User: The target is a BrnT family toxin from Methylomusa anaerophila.

Target sequence: MVAYHMNFAIVDFEWDRINTNHIVQKHGVQPEEAEDIFFNGPYFRVARTEDEGAKRYFALGETSEGRLLTVIFEILRKDTIRVITAYDMPKRHQTSYKSRRR

Starting nanobody, numbered sequentially along the chain: EVQLQASGGGLVQAGGSLRLSCAASGRTDSIYTMAWFRQAPGKEREFVTAISLYSPSTSYTDSVKGRFTISRDNAKNTVYLEMNSLKPEDTAVYYCATVNRASANYEVLPERVKYWGQGTQVTVSS

A model of the two together, with the target as the first chain:
């Protein structure tokens, strides 16, 4: 497991119908929830994307209301993120995530 | 491809109230957060308030907290700014704006605005 610290001065997001509909319809995650975890002490990992596509990252985090999420994203520009997908954090990751918050 | 029409400005005495409206048209399904900015004569455009169209998330600049209330009517693609206890320093052109960000918990910088509406003048006399 690789621990990352990502320092963003100010984070912006790129939403369109594709990524919004994907997370809302498939995973029941609202765009605001996916954004929210980035500001509540998220834990970042590099995803496996060795192909020609953009590099992908995992954010493991908690919304302001306590919902635990995994967000997979790409960095588009110096301060802008495109969410690829977001879903409830799998149980196998929750124990590790919660121990890191302490 | 989003048009924003702000209205409801006018002249009011200090202590009075006004309600501004901002109606969105065009590709409204691409609107995530709406905000109000204002620009006083000789000053830069400054953030006033924002509201998410996805959640109850809002934010206000400090000088308007407790006096201004932002609200929305998603069926009409419209946001409102109810302005109470108006002061002469609230005199400005008020602009509505959209931001491609779903959260409204934080101040919006003008350079992050995707679409600007035309302004509506608010003048508060002493």
């Amino acid at each position: 497991m690789v621990a990352y610290h990502m320092n963003f001065a100010i984070v912006d997001f790129e939403w369109d119908r594709i990524n919004t509909n994907h997370i809302v319809q498939k995973h029941g995650v609202q765009p605001e929830e996916a954004e929210d975890i980035f500001f509540n002490g998220p834990y970042f990992r590099v995803a496996r994307t060795e192909d020609e596509g953009a590099k992908r990252y995992f954010a493991l985090g908690e919304t302001s209301e306590g919902r635990l999420l995994t967000v997979i994203f790409e960095i588009l520009r110096k301060d802008t993120i495109r969410v690829i997908t977001a879903y409830d954090m799998p149980k196998r990751h929750q124990t590790s995530y919660k121990s890191r918050r302490r | 491809e989003v048009q924003l029409q702000a209205s409801g400005g006018g002249l009011v005495q200090a202590g009075g109230s006004l309600r501004l409206s901002c109606a969105a048209s065009g590709r409204t399904d691409s609107i995530y957060t709406m905000a109000w900015f204002r620009q006083a004569p000789g000053k830069e455009r400054e953030f006033v308030t924002a509201i998410s169209l996805y959640s109850p998330s809002t934010s206000y600049t400090d000088s308007v907290k407790g006096r201004f209330t932002i609200s929305r009517d998603n069926a009409k693609n419209t946001v409102y700014l109810e302005m109470n206890s108006l002061k002469p320093e609230d005199t400005a052109v008020y602009y509505c704006a959209t931001v491609n960000r779903a959260s409204a918990n934080y101040e919006v910088l003008p350079e992050r605005v995707k679409y600007w509406g035309q302004g509506t003048q608010v003048t508060v006399s002493s």

Model: All structures and outcomes here are computed predictions, not experimental measurements.

User: What does Ser103Arg, in the binder's CDR3, do?

Model: Predicted affinity rises, and this variant becomes the parent sequence. Ser103 hydrogen-bonds to target Glu35 through its backbone. Arginine keeps that bond, lies against target Glu32, Glu35 and Phe39, and forms a salt bridge with Asp36. A long, positively charged side chain seems well suited to this acidic helix.

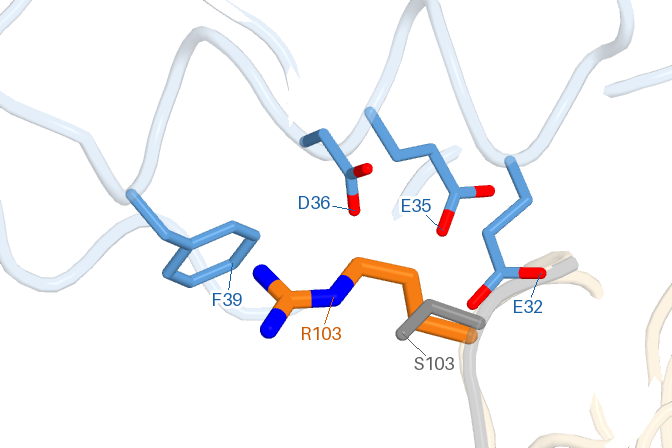
Ser103Arg beside target Glu32, Glu35, Asp36 and Phe39, with the old side chain gray, the new one orange and target residues blue. Dashes in these pictures mark polar contacts in a single prediction; a bond that most other predictions lack is treated as absent in the text.

User: How about Arg112Ile, in the same loop?

Model: The modelled interaction gets much weaker, so the change is dropped. Arg112 rests against target Asp12 and forms a salt bridge with Asp79. With isoleucine, the binder has no reliable placement. In the present arrangement it probably depends on that charge pairing, which a hydrocarbon side chain cannot supply.

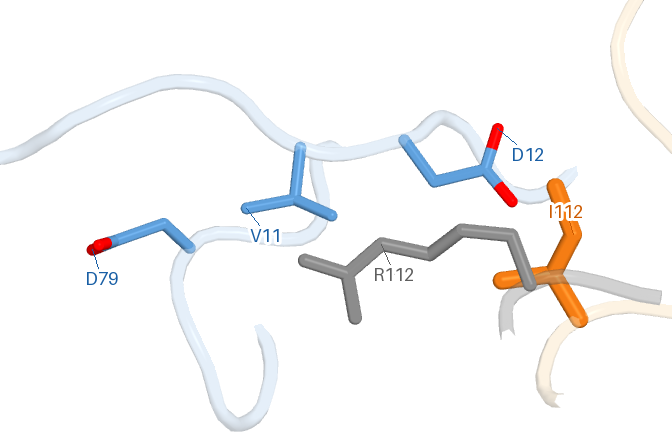
Arg112Ile with target Val11, Asp12 and Asp79.

User: And Asn100His, also in CDR3?

Model: Predicted affinity falls, and Asn100 stays. Asparagine hydrogen-bonds to target Glu14 and the backbone of Trp15, whereas the histidine variant cannot be positioned with confidence. The bulkier ring may fail to reproduce the small amide's bonding geometry.

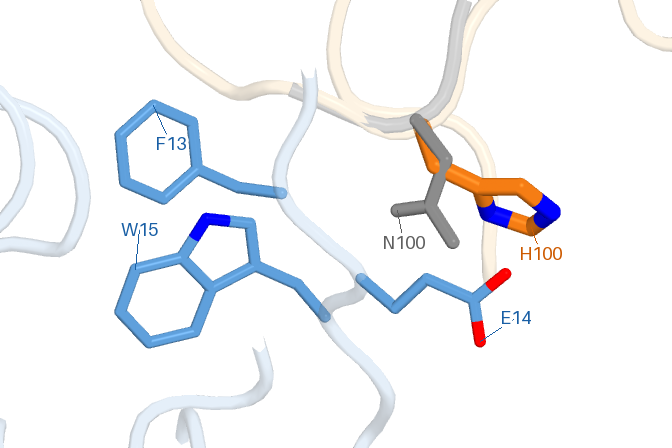
Asn100His with target Phe13, Glu14 and Trp15.

User: What happens with Arg101Phe/Arg103Ser in CDR3?

Model: Predicted affinity falls sharply, and neither change is kept. In the parent sequence, Arg101 only grazes target Val11, Asp12, Phe13, Trp15 and Glu35, while Arg103 holds the acidic helix. The variant has no dependable binding arrangement. Removing both positive charges beside an acidic surface is a plausible cause. Since the starting binder does find a placement with Ser103, Phe101 probably adds to the damage.

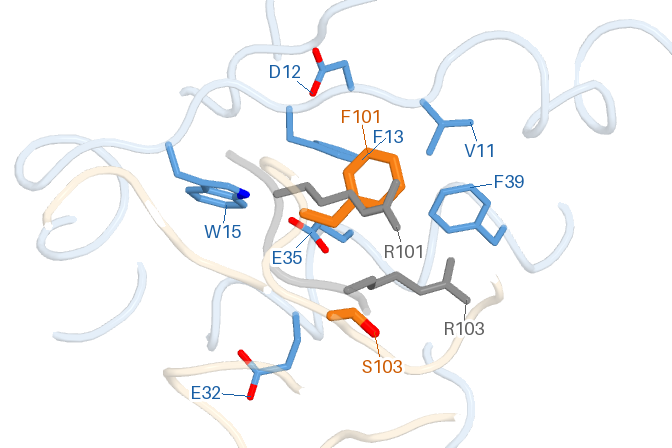
Arg101Phe/Arg103Ser with target Val11, Asp12, Phe13, Trp15, Glu32, Glu35 and Phe39.

User: What about Tyr54Ile/Leu109Pro, in CDR2 and CDR3?

Model: The modelled interaction gets stronger, and both changes enter the parent sequence. Tyr54 sits against target Thr20 and Pro31. In the variant the binder shifts, and Ile54 meets target Trp15 and Pro31, a nonpolar pair that should suit it. Position 109 makes no lasting contact before or after.

Binder Tyr32 trades hydrogen bonds to target Thr20 and the Asp16 backbone for one to the Trp15 backbone, and now touches Glu14. Binder Ser55 gains a bond to the backbone of target Glu32, while binder Asp29 loses its salt bridge to target Arg17. The changes arrive together, so neither can take the credit alone.

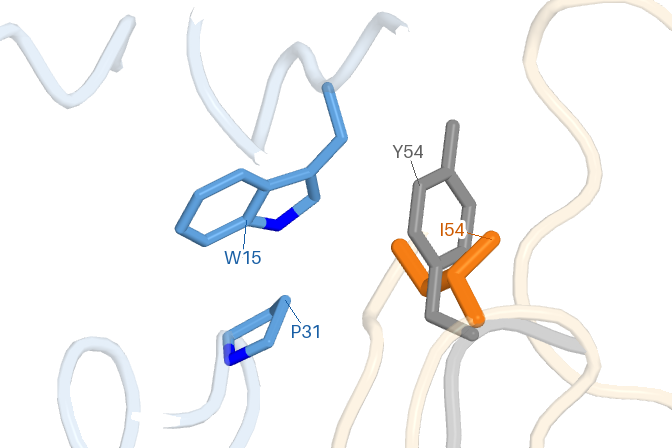
Tyr54Ile with target Trp15 and Pro31, the old binder overlaid on the new pose.

User: How does Tyr32His, in CDR1, fare?

Model: Predicted affinity falls, so tyrosine remains. Histidine still touches target Trp15, but loses the contact with Glu14 and bonds to the backbone of Phe13 instead of Trp15. Tyrosine's larger ring and hydroxyl probably span this loop better.

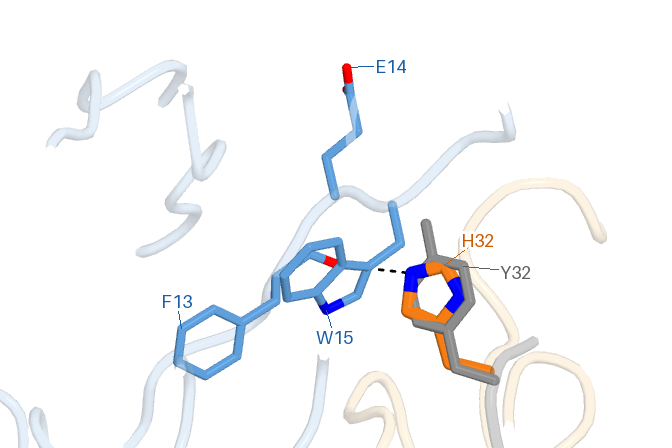
Tyr32His with target Phe13, Glu14 and Trp15.

User: And Asp29Met, in the same loop?

Model: This gives a weaker modelled interaction and is set aside. Either residue only brushes target Trp15, so the local contacts do not explain the result. Elsewhere, binder Tyr32 loses contact with target Glu14, and binder Ser55 sits less snugly against target Glu32, bonding to its side chain instead of its backbone.

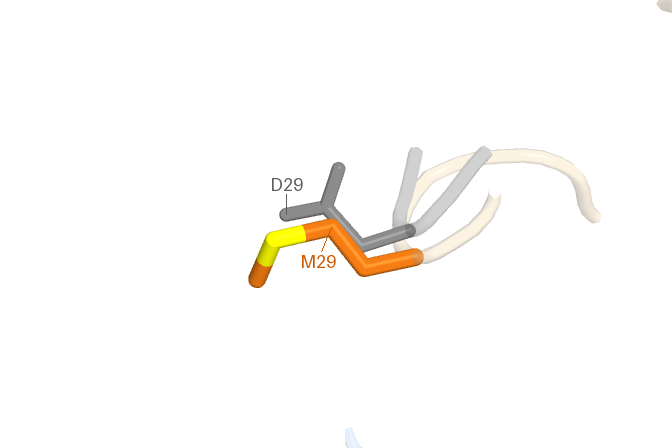
Asp29Met, with no target residue near enough to draw.

User: What does Arg112Asn do in CDR3?

Model: Predicted affinity falls, and the parent sequence stands. Since the binder's shift, Arg112 only skims target Ile10 and Val11. Asparagine makes no consistent contact, and binder Arg103 fits less closely against target Asp36. A short polar side chain may have little to offer those nonpolar neighbours of position 112.

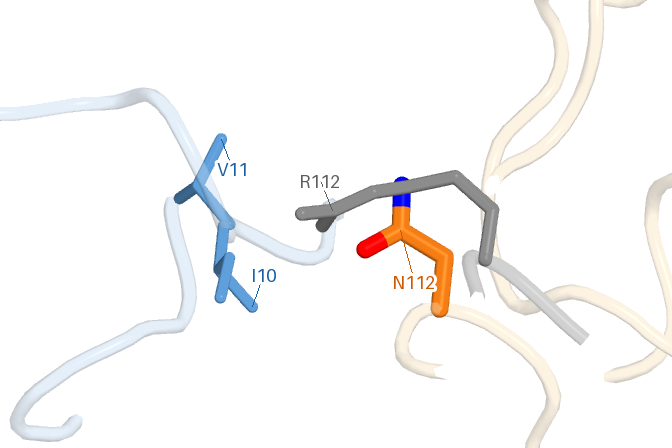
Arg112Asn with target Ile10 and Val11.

User: What about Arg101Lys, also in CDR3?

Model: The modelled interaction gets far weaker, so arginine stays. Arg101 now hydrogen-bonds to the backbone of target Val11 and nestles against Val11, Phe13 and Phe39. With lysine, the binder's placement is uncertain. Charge alone appears insufficient: arginine's flat guanidinium group can lie against aromatic rings while donating hydrogen bonds in a way that lysine's amine cannot match.

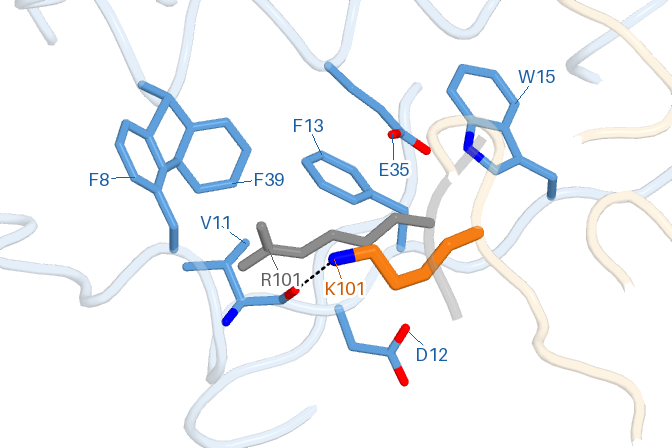
Arg101Lys with target Phe8, Val11, Asp12, Phe13, Trp15, Glu35 and Phe39.

User: How does Tyr32Leu turn out in CDR1?

Model: Predicted affinity falls, and the change is discarded. Leucine keeps the contact with target Trp15, but cannot bond to its backbone and no longer reaches Glu14. The salt bridge from binder Lys114 to target Asp12 also goes. Together with the histidine variant, this suggests that both tyrosine's reach and its hydroxyl matter.

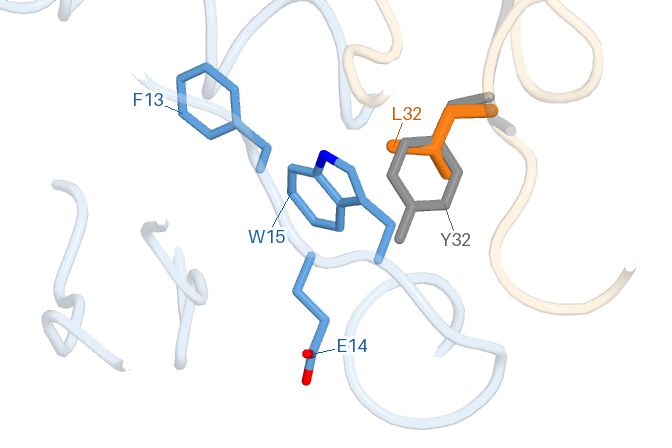
Tyr32Leu with target Phe13, Glu14 and Trp15.

User: What does Arg112Ile do in the current parent sequence?

Model: This time predicted affinity rises, and Ile112 is carried forward. Arginine lightly touches target Ile10 and Val11, and isoleucine makes similarly faint contact with Ala9 and Ile10. Earlier, this change removed a salt bridge to target Asp79, but the shifted binder has no such bridge to lose. The nonpolar surroundings probably now favor isoleucine over arginine or asparagine. A change's effect can reverse when the binder moves.

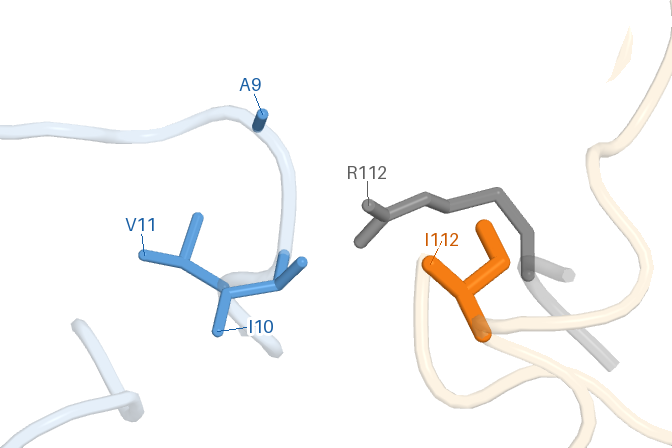
Arg112Ile with target Ala9, Ile10 and Val11.

User: And Pro56Asp, in CDR2?

Model: There is a large fall in predicted affinity, so proline is retained. Pro56 leans on target Gln30, whereas aspartate finds no stable partner. The binder moves, bringing its Ala102 against target Glu32 but taking its Ile54 off target Trp15. Proline may hold the loop in shape, and a negative charge may be unwelcome near the acidic helix.

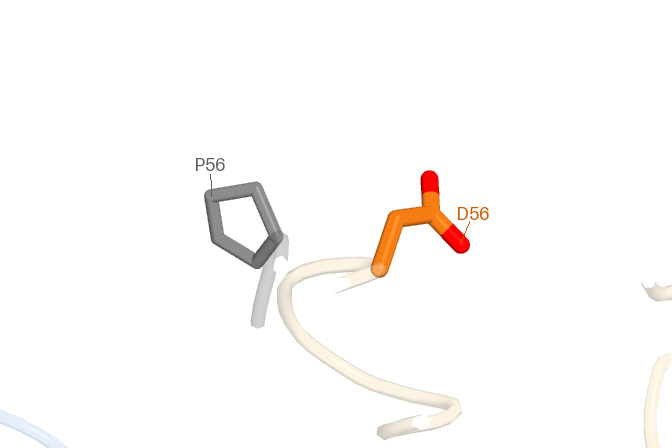
Pro56Asp, with the old binder overlaid on the new pose and no target residue near enough to draw.

User: What about Ser55Asn, next to it?

Model: The modelled interaction becomes much weaker, and serine stays. Asparagine still touches target Glu32 but lacks serine's bond to its backbone. The binder repositions: its Ile54 leaves target Trp15 and Pro31, and its Tyr32 loses the bond to the Trp15 backbone. New bonds from binder Tyr32 to target Thr20 and from binder Asn100 to the target Phe13 backbone apparently do not compensate. The site may have room only for a small residue.

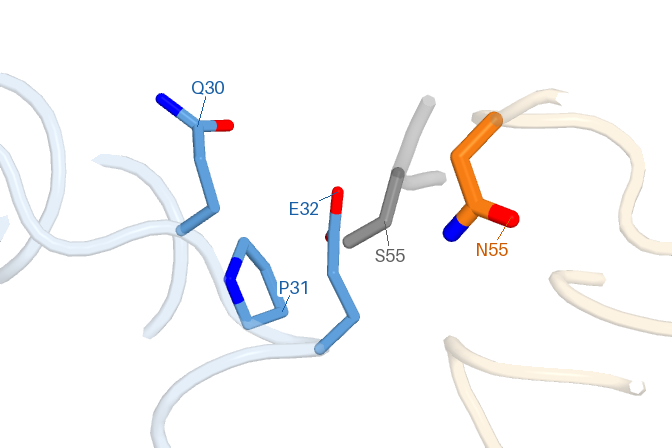
Ser55Asn with target Gln30, Pro31 and Glu32.

User: How does Ala102Arg, in CDR3, compare?

Model: Predicted affinity falls steeply, and the parent sequence is unchanged. Ala102 tucks against target Pro31 while its backbone bonds to target Glu35. The arginine variant yields no trustworthy arrangement. Despite the acidic residues nearby, such a long side chain probably does not fit where the backbone approaches so closely.

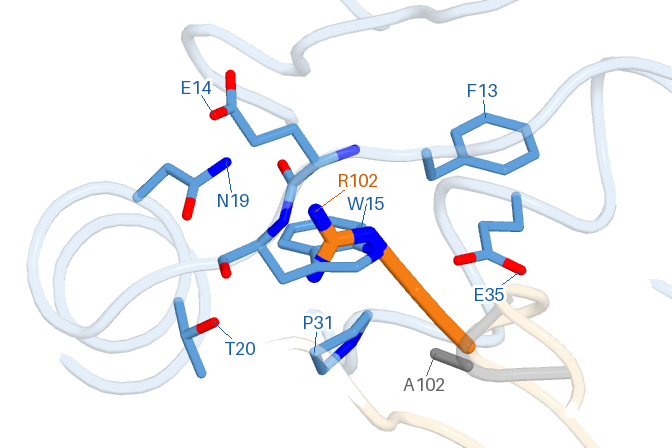
Ala102Arg overlaid on the earlier design's pose, with target Phe13, Glu14, Trp15, Asn19, Thr20, Pro31 and Glu35.

User: What happens with Arg103Ser on its own?

Model: The modelled interaction gets weaker, so Arg103 is kept. Serine preserves the backbone bond to target Glu35 and the contact with Glu32, but gives up the Asp36 salt bridge and the close fit against Glu35 and Phe39. Binder Tyr106 now meets target Phe39, apparently without making up the loss. This supports the idea that arginine's length and charge both help here.

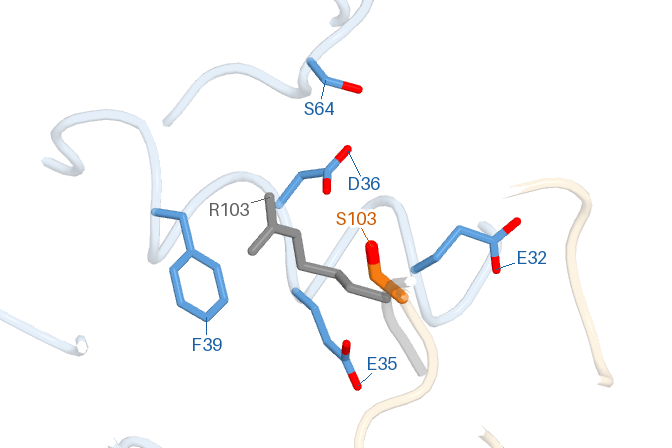
Arg103Ser with target Glu32, Glu35, Asp36, Phe39 and Ser64.

User: And Arg101Phe/Tyr106Leu, both in CDR3?

Model: Predicted affinity falls, and neither change is adopted. Arg101 bonds to the backbones of target Ala9 and Val11 and lies against Phe13 and Phe39. Phenylalanine cannot make those bonds and only grazes target Val11, Phe13 and Glu35. Position 106 has no persistent contact either way. Losing arginine is the likelier cause, as the lysine variant also suggests, but this pair does not separate the effects.

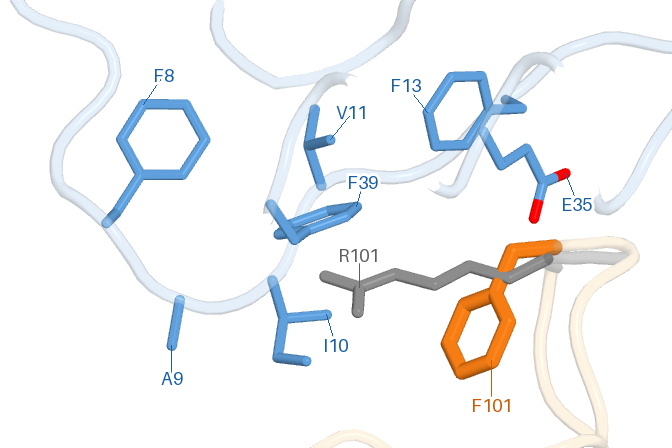
Arg101Phe with target Phe8, Ala9, Ile10, Val11, Phe13, Glu35 and Phe39.

User: What does Val99Ile do in CDR3?

Model: The modelled interaction gets stronger, and Ile99 joins the parent sequence. Neither residue stays in contact with the target, so the contacts do not explain the gain. The larger side chain might support the loop from within.

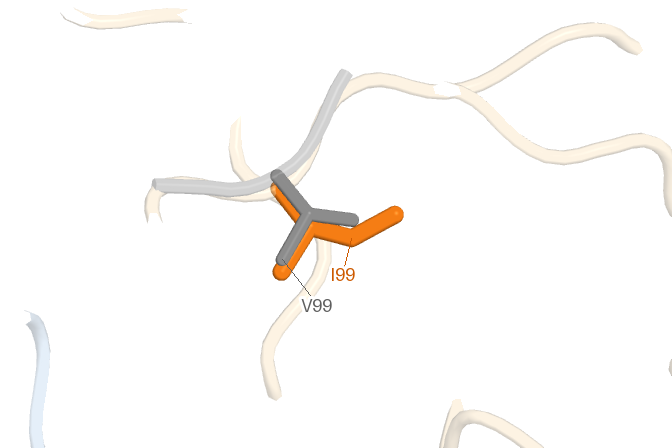
Val99Ile, with no target residue near enough to draw.

User: Which design is best overall?

Model: It is the one carrying Tyr54Ile/Val99Ile/Ser103Arg/Leu109Pro/Arg112Ile. Its predicted affinity is far above that of the starting nanobody, and its interface is modelled with confidence.

Final sequence: EVQLQASGGGLVQAGGSLRLSCAASGRTDSIYTMAWFRQAPGKEREFVTAISLISPSTSYTDSVKGRFTISRDNAKNTVYLEMNSLKPEDTAVYYCATINRARANYEVPPEIVKYWGQGTQVTVSS

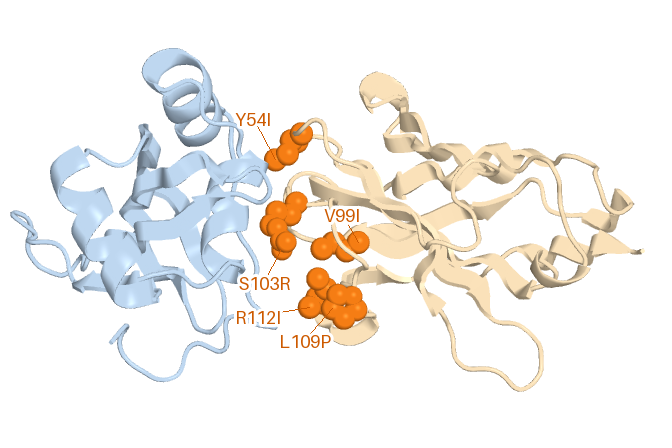
The whole final complex, with the target pale blue, the binder pale orange and side chains that differ from the start as orange spheres.

User: What does this target want from a binder?

Model: The predictions favor a binder that engages both the target's loop from Ala9 to Trp15 and its acidic helix from Pro31 to Phe39. In CDR3, they favor arginine at 101 for backbone hydrogen bonds and aromatic contact, arginine at 103 to pair with target Asp36, and a small alanine between them. Binder Asn100 bonds backbone to backbone with target Phe13, and nonpolar Ile112 suits target Ile10 in this arrangement. Binder Asn105 bonds to target Asp36 and Ser64, and binder Lys114 pairs with target Asp12, though no variant tests either.

In the other loops, the predictions favor binder Tyr32 against target Glu14 and Trp15, small Ser55 at target Glu32, and Pro56 beside target Gln30. Binder Ile54 fits the nonpolar patch of target Trp15 and Pro31, although its benefit is seen only together with Pro109.

They disfavor extra bulk at binder positions 55, 100 and 102, aspartate at 56, methionine at 29, histidine or leucine at 32, serine at 103, and even lysine in place of Arg101.